Reshaping a nanobody against a probable 4-carboxymuconolactone decarboxylase

The starting design is a nanobody (VHH) that lies across a mostly helical surface of a probable 4-carboxymuconolactone decarboxylase. The structures and binding effects described here are model predictions, and experiments could show otherwise.

Target sequence: MEHINQFEKGLENRKKVLGASHVEKSWASADEFNRPMQKLVTEYCWGEIWGDDTLPFKTRSMLNLAMLTAMSQHHELAAHVKGALTNGVTKDEIRAVLMQASVYCGVPLALAAFRVASQAISAYEADAAKA

Starting nanobody: QVQLVESGGGLVQAGGSLRLSCAASGFTFSSRVMWWYRQAPGKEREWVAAIFSSGSSAWYADSVKGRFTISRDNAKNTVYLQMNSLKPEDTAVYYCNVSFGYRGRQLDEYWGQGTQVTVSA

In silico complex, binder last:
């Protein structure tokens, strides 16, 4: 019961933050090798961790931007910039997070993150204009 | 003990329909997400559809969206897959699946033995 509830909760949270299309693409490409990781990501990351309301989604998105910047995980950073905007993080707040990362992680890492974030914000705004 | 038994497979011409059933026992069926997967000859097993424990929500792989419908009857402990507009590429063994999360490093899950669906051109 508890794990099934975490899966359902996780799937809904993941769709809410990253979008239904993102989730569908991740599962459409699932195979025998990566299926256990897809279930774990959905159930543990999105269900248990993101479902803990001690920190709201907005705060969790900003934490992810900082951590993904520090680890140079640009593919995931792009996705989470879009998720942050969906969660109500503003462009000014995204900039502030990346500026803070420049001090604590180094300017070259932050410059790369700004390039990724600028592209993701532009794509997000283009998609919103089509709706 | 968890048991999943699929039925309803068979041979059908392209454009036809089949309805698969999966009878479940050995766990609280109404509390679990139920899944359909398939495996075509020489290919890896792939996800097809899933349905939430209440039946309130379902989702599908892109390759079957609009053609397949998953449903469940919690009173009968049965999950269904209605397959319409079948294509030769839908030919596969179809499996139902349930999971209970992780047990150590292993996904704690169960599979039926599968039911063969063959779609002729």
């Amino acid at each position: 019961m508890e794990h099934i509830n975490q899966f359902e909760k996780g799937l809904e949270n993941r769709k809410k933050v990253l979008g239904a299309s993102h989730v569908e693409k991740s599962w459409a490409s699932a195979d025998e090798f990566n299926r256990p990781m897809q279930k774990l990501v959905t159930e543990y990351c999105w269900g248990e961790i993101w479902g803990d309301d001690t920190l709201p989604f907005k705060t969790r998105s900003m934490l992810n931007l900082a951590m993904l910047t520090a680890m140079s995980q640009h593919h995931e950073l792009a996705a989470h910039v879009k998720g942050a905007l969906t969660n109500g993080v503003t462009k000014d707040e995204i900039r502030a997070v990346l500026m803070q990362a420049s001090v604590y992680c180094g300017v070259p890492l932050a410059l790369a993150a700004f390039r990724v974030a600028s592209q993701a914000i532009s794509a997000y705004e283009a998609d919103a204009a089509k709706a | 003990q968890v048991q999943l038994v699929e039925s309803g497979g068979g041979l059908v011409q392209a454009g036809g329909s089949l309805r698969l059933s999966c009878a479940a026992s050995g766990f609280t069926f109404s509390s679990r997400v139920m899944w359909w997967y398939r495996q075509a000859p020489g290919k890896e097993r792939e996800w097809v559809a899933a349905i939430f424990s209440s039946g309130s929500s379902a989702w599908y792989a892109d390759s079957v969206k609009g053609r397949f419908t998953i449903s469940r009857d919690n009173a009968k402990n049965t999950v269904y897959l209605q397959m319409n507009s079948l294509k030769p590429e839908d030919t596969a063994v179809y499996y139902c699946n349930v999971s209970f999360g992780y047990r150590g490093r292993q996904l704690d899950e169960y599979w039926g033995q599968g039911t063969q669906v063959t779609v002729s051109a």

Residues are numbered sequentially along each chain, rather than by an antibody scheme. The nanobody's CDR1 residues Val33 and Trp35 cover target Phe7, with Trp35 also reaching Trp27 and Lys39. In CDR2, Ser53 hydrogen-bonds to target Glu8, while Phe52 and Trp59 lean on target Leu11. From CDR3, Glu109 forms salt bridges with target Arg35 and Lys39, and framework Trp47 rests on target Trp27.

Each step applies a set of swaps to the best design so far, the incumbent, and is judged against it. Swapped residues always belong to the nanobody, and the partners they touch belong to the target.

1. Phe100Tyr + Gly101Leu + Arg105Leu + Gln106Arg alters a stretch of CDR3 in which Gly101 grazes target Glu43 and the other three have no lasting contact. Predicted affinity rises, and this design becomes the incumbent. Leu101 pairs its backbone with target Ile4 and packs against Ile4, Glu43 and Tyr44. Leu105 also meets Tyr44, Tyr100 meets His3, and Arg106 finds no steady partner. The leucines probably bury exposed nonpolar surface, though no swap can be credited alone.

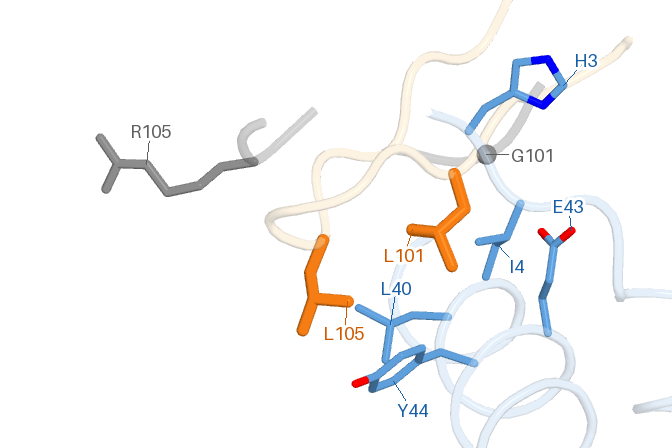
Gly101Leu and Arg105Leu near target Ile4, Glu43 and Tyr44, with old side chains gray, new ones orange and target residues blue. Here and below, any dashes link polar atoms that lie close in one sampled model; only those that persist from model to model count as bonds in the text.

2. Leu101Ile + Tyr102Leu changes the leucine on target Ile4, Glu43 and Tyr44, along with the tyrosine lying over Met1, Glu2 and His3. The design ranks far lower, and no reliable binding arrangement emerges. Isoleucine branches next to the backbone and might disturb the pairing with Ile4, but the loss of the ring at 102 could also contribute.

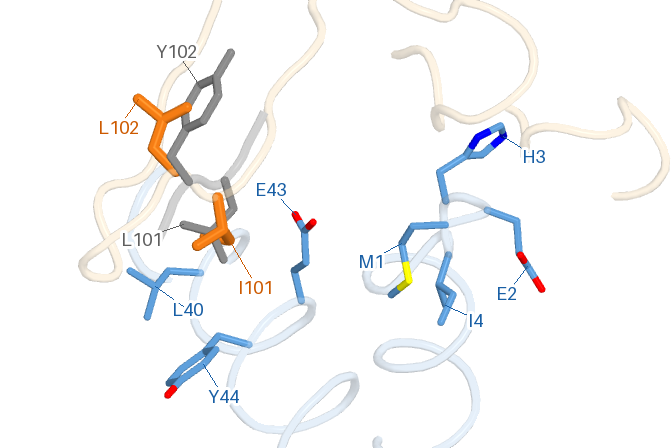
Leu101Ile and Tyr102Leu with target Met1 to Ile4, Glu43 and Tyr44.

3. Phe52Leu + Trp59Tyr trims two CDR2 aromatics, the first touching target Glu8, Leu11 and Glu12, the second Leu11, Val23 and Trp27. The pair scores above the incumbent and replaces it. Leu52 keeps Glu8 and Leu11, while Tyr59 packs against Leu11, Glu24 and Trp27 and hydrogen-bonds to Lys15. A ring tipped with a hydroxyl plausibly suits this spot, where nonpolar surface borders charged residues.

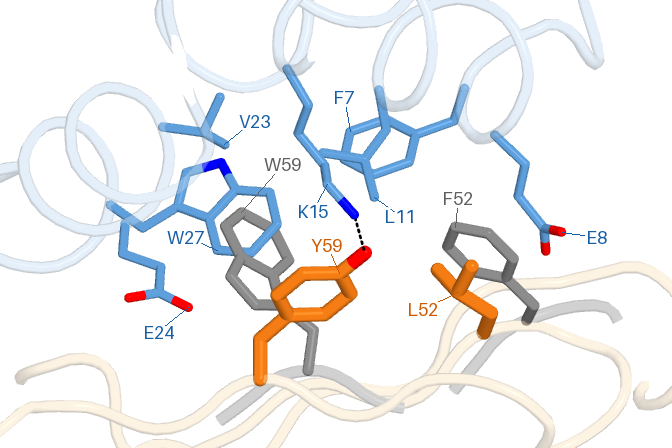
Phe52Leu and Trp59Tyr beside target Glu8, Leu11, Lys15 and Trp27.

4. In Arg103Ser + Leu105Val, the CDR3 arginine being replaced holds target Glu2 by both a salt bridge and a backbone hydrogen bond, and the leucine rests on Tyr44. Predicted affinity falls sharply, with no dependable placement on the target. Valine may be too short to reach Tyr44, although this step alone cannot separate the two swaps.

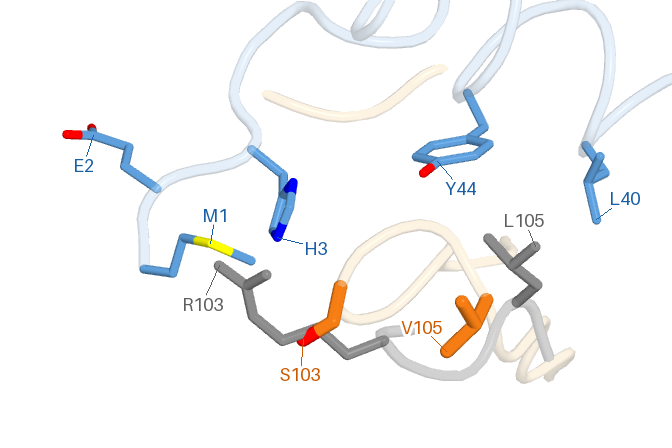
Arg103Ser and Leu105Val near target Glu2 and Tyr44.

5. Asn97Trp + Arg103Lys + Leu105Met + Leu107Trp spans CDR3. Asn97 hydrogen-bonds to target Lys39, Arg103 holds Glu2, Leu105 touches Tyr44, and Leu107 covers Pro36, Lys39 and Leu40. The result scores far below the incumbent. The nanobody shifts, both new tryptophans meet target Arg35, and Lys103 and Met105 have no stable partners. The added bulk may push the loop off its seat.

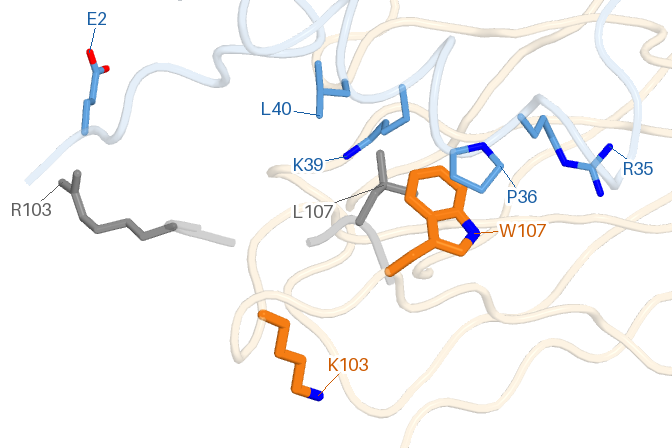
Leu107Trp and Arg103Lys with target Glu2, Arg35, Pro36 and Lys39.

6. Trp35Val + Ser53Asn replaces the CDR1 ring that spans target Phe7, Trp27 and Lys39, and the CDR2 serine that bonds to Glu8 through both backbone and side chain. This variant ranks far lower. It binds in a different orientation, with Val35 touching only Trp27 and Asn53 keeping the side-chain bond alone. Valine probably cannot fill the space that tryptophan leaves.

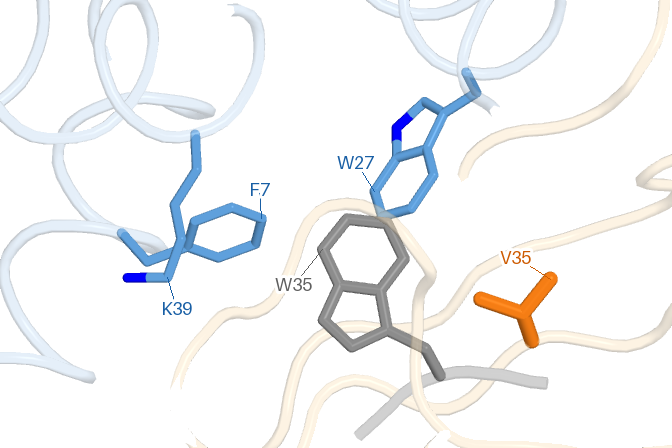
Trp35Val among target Phe7, Trp27 and Lys39.

7. Ala50Tyr + Ser53Pro + Tyr102Val + Leu107Phe involves two loops. In CDR2, Ala50 brushes target Trp27 and Ser53 bonds to Glu8; in CDR3, Tyr102 covers Met1 to His3 and Leu107 covers Pro36, Lys39 and Leu40. Predicted affinity falls steeply, and the complex cannot be modelled with confidence. Proline lacks both the backbone NH and the hydroxyl of serine, one possible cause among several.

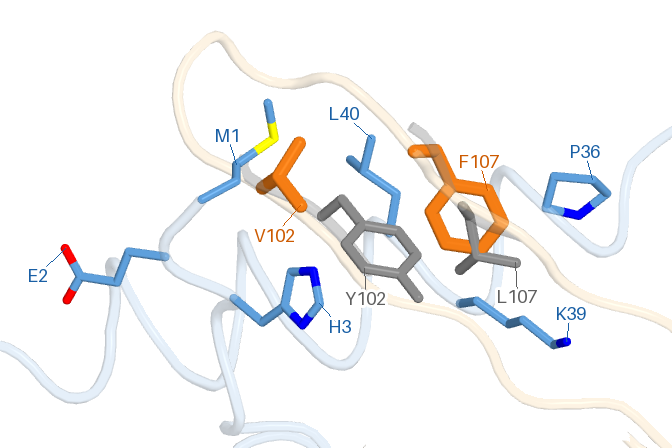
Tyr102Val and Leu107Phe near target Met1, His3, Pro36 and Lys39.

8. Arg103Ser + Asp108Glu removes the arginine paired with target Glu2 and lengthens a CDR3 acid that has no regular partner. The design ranks higher and becomes the incumbent. Ser103 keeps the backbone bond to Glu2, and Glu108 remains unengaged, so the contacts do not explain the gain. The salt bridge appears dispensable, which makes Leu105Val the likelier cause of the loss in step 4.

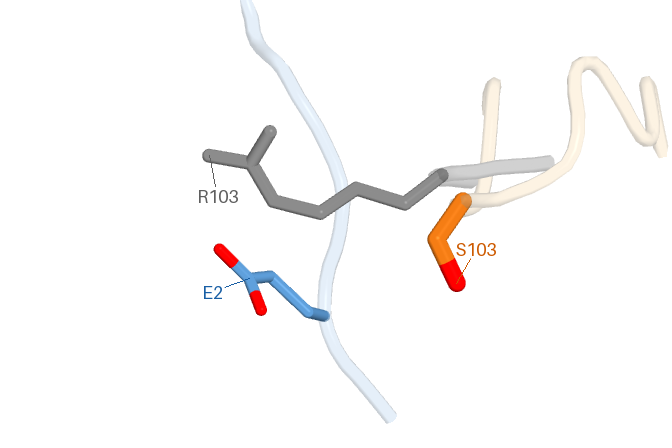
Arg103Ser beside target Glu2.

9. Tyr59Trp + Tyr100Phe + Leu101Ala + Arg106Gln restores three starting residues and shortens the leucine on target Ile4, Leu40, Glu43 and Tyr44. Beforehand, Tyr59 bonds to Lys15, Tyr100 touches His3 and Arg106 skims Met1. The combination scores far below the incumbent. Ala101 retains the backbone bond but packs only against Glu43, and Trp59 turns to Phe7 and Leu11, losing Lys15 and Trp27. Thinner packing at both sites is a likely reason.

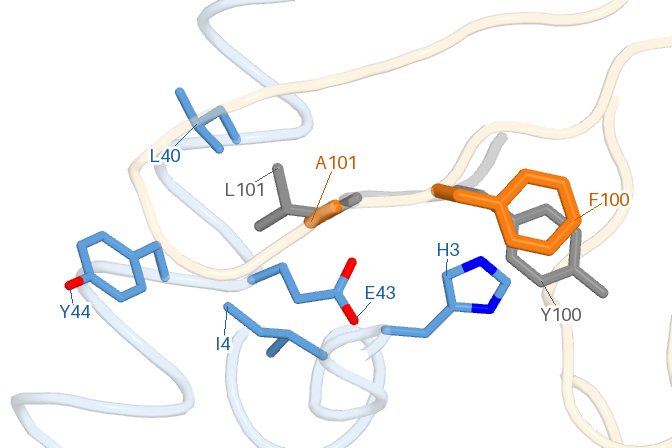
Leu101Ala and Tyr100Phe with target His3, Ile4, Leu40, Glu43 and Tyr44.

10. Ser31Arg + Tyr102Leu changes a CDR1 serine whose backbone bonds to target Asn5, and the tyrosine on Met1 and His3. Predicted affinity falls. Arg31 keeps its backbone bond, but Leu102 touches only Glu2, and the nanobody's Arg32 and Ser103 lose their bonds to Asn5 and Glu2. The ring may help position the target's N-terminal tail. This milder loss also suggests that Leu101Ile did much of the damage in step 2.

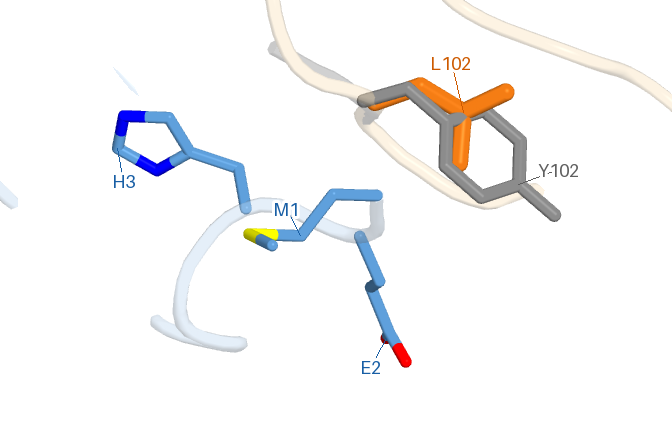
Tyr102Leu near target Met1, Glu2 and His3.

11. Ser53Thr + Leu101Ile + Arg106Ala + Leu107Lys alters the serine on target Glu8, the leucine between Ile4 and Tyr44, the arginine skimming Met1, and the leucine on Pro36 and Lys39. The design ranks far lower, without a credible docked structure. Isoleucine at 101 again accompanies such a result, and Lys107 would bring a positive charge near target Lys39. Either could be responsible.

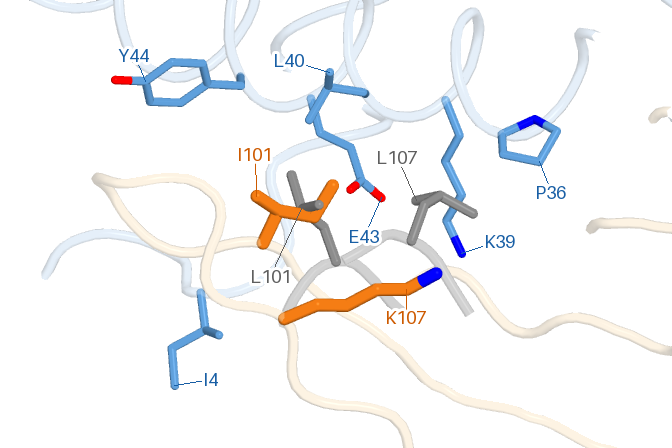
Leu101Ile and Leu107Lys with target Ile4, Pro36, Lys39 and Tyr44.

12. Trp35Phe + Tyr100Phe keeps both positions aromatic, where the old rings touch target Phe7, Trp27 and Lys39, and target His3, respectively. The pair scores far below the incumbent. Phe100 still meets His3, but Phe35 no longer reaches Lys39, and the nanobody's Tyr59 loses Leu11 and its bond to Lys15. Together with step 6, this suggests that position 35 needs the full breadth of tryptophan, though the missing hydroxyl at 100 may also count.

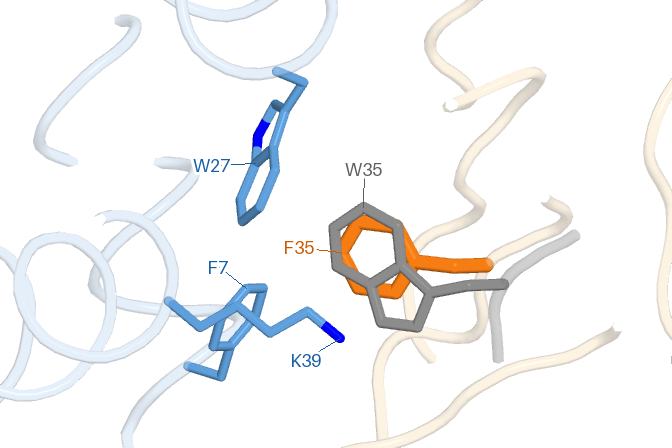
Trp35Phe among target Phe7, Trp27 and Lys39.

13. Tyr59Trp + Leu105Gly exchanges the tyrosine on target Leu11, Lys15 and Trp27 and strips the side chain that rests on Tyr44. Predicted affinity falls a long way. As in step 9, Trp59 contacts Phe7 and Leu11 and makes no bond to Lys15, while Gly105 only grazes Leu40. Both losses plausibly matter, and glycine may also loosen the loop.

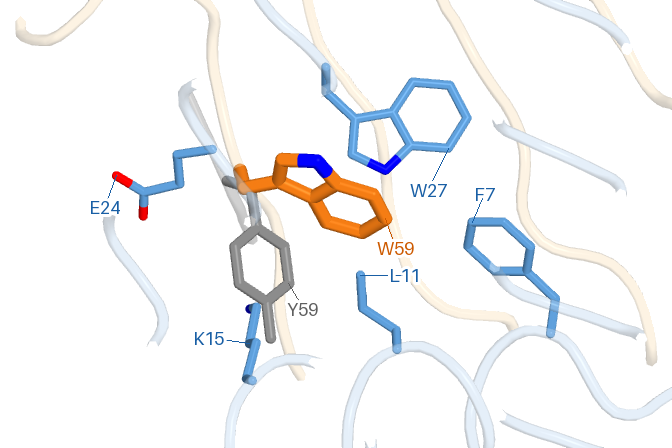
Tyr59Trp beside target Phe7, Leu11, Lys15 and Trp27.

14. Arg32Asn + Leu52Pro + Ser53Glu + Tyr102Pro reaches all three CDRs. Arg32 bonds to target Asn5, Leu52 and Ser53 engage Glu8, and Tyr102 covers Met1 and His3. The variant ranks far lower and has no trustworthy position on the target. Glu53 would face another acid in Glu8, and two prolines could distort their loops, but these remain conjectures.

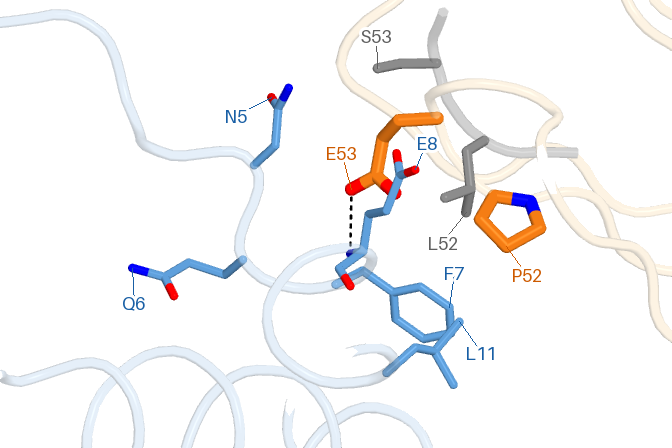
Ser53Glu and Leu52Pro near target Asn5, Glu8 and Leu11.

15. Ser31Thr + Tyr59His + Leu101Phe + Leu107Phe changes the serine at target Asn5, the tyrosine at Leu11, Lys15 and Trp27, and the leucines at Ile4 and Pro36. It scores far below the incumbent. Thr31 and Phe107 preserve their predecessors' contacts, and His59 bonds to Lys15 and Glu24 but leaves Leu11. Phe101 packs against Lys39, Leu40 and Tyr44, abandoning Ile4 and the backbone bond. Its ring may be too large for the leucine's niche.

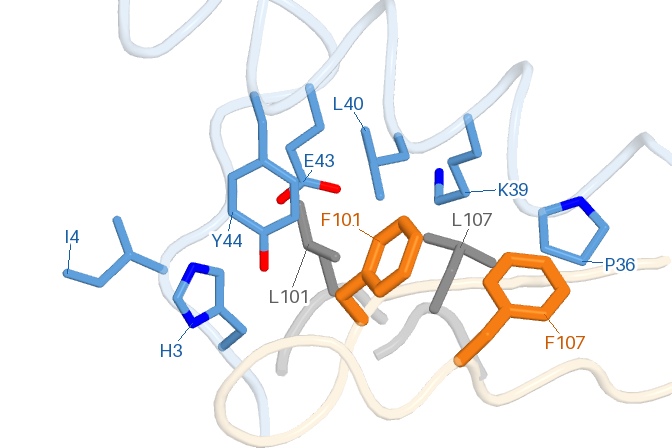
Leu101Phe and Leu107Phe with target Ile4, Pro36, Lys39, Leu40 and Tyr44.

16. Ser53Ala + Tyr59Val + Tyr100Phe + Leu107Asp removes the hydroxyls of residues touching target Glu8, Lys15 and His3, and puts an acid where leucine covers Pro36 and Lys39. Predicted affinity falls markedly, and no convincing complex forms. Giving up hydrogen bonds and nonpolar packing together is the probable cause, with each swap's share unknown.

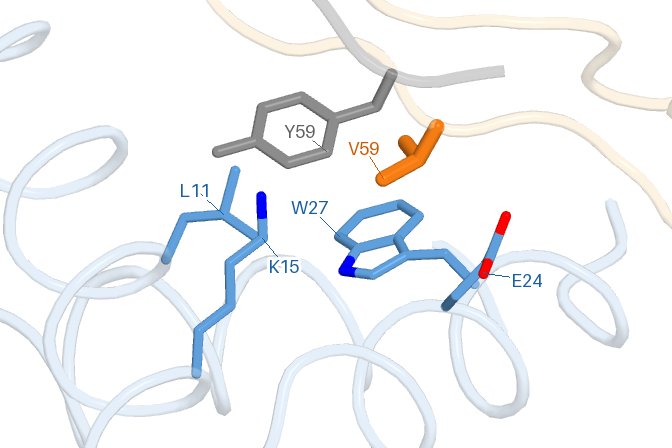
Tyr59Val near target Leu11, Lys15, Glu24 and Trp27.

The best design overall is the incumbent from step 8, which carries Phe52Leu + Trp59Tyr + Phe100Tyr + Gly101Leu + Arg103Ser + Arg105Leu + Gln106Arg + Asp108Glu. It ranks far higher than the start, and its interface is predicted with confidence.

Final nanobody: QVQLVESGGGLVQAGGSLRLSCAASGFTFSSRVMWWYRQAPGKEREWVAAILSSGSSAYYADSVKGRFTISRDNAKNTVYLQMNSLKPEDTAVYYCNVSYLYSGLRLEEYWGQGTQVTVSA

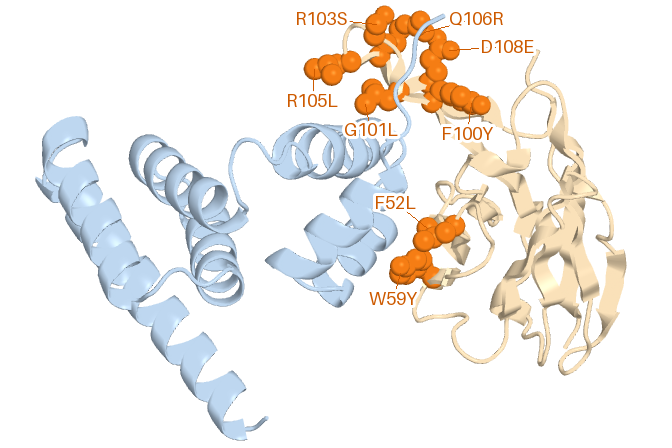
The final complex, with the target pale blue, the nanobody pale orange and the side chains that differ from the start shown as orange spheres.

The predictions favor a CDR3 that pairs its backbone with the target's N-terminal tail at Glu2 and Ile4 and lays leucines on the neighboring helix. Leucine suits position 101 against target Ile4, Leu40, Glu43 and Tyr44, position 105 against Tyr44, and position 107 against Pro36 and Lys39. Tyrosines at 100 and 102 cover target His3, while serine suffices at 103.

Elsewhere, the favored binder has tryptophan at 35 to span target Phe7, Trp27 and Lys39, serine at 53 to bond with Glu8, and tyrosine at 59 to combine packing with a bond to Lys15. The salt bridges from Glu109 to target Arg35 and Lys39 persist, though no step changes that residue.

The predictions argue against smaller residues at 35 or 105, against isoleucine, alanine or phenylalanine at 101, and against a return to tryptophan at 59. Prolines in the contact loops and charges at 53 or 107 also appear only in designs that rank far lower. Because every step combines swaps, these preferences for individual positions remain inferences.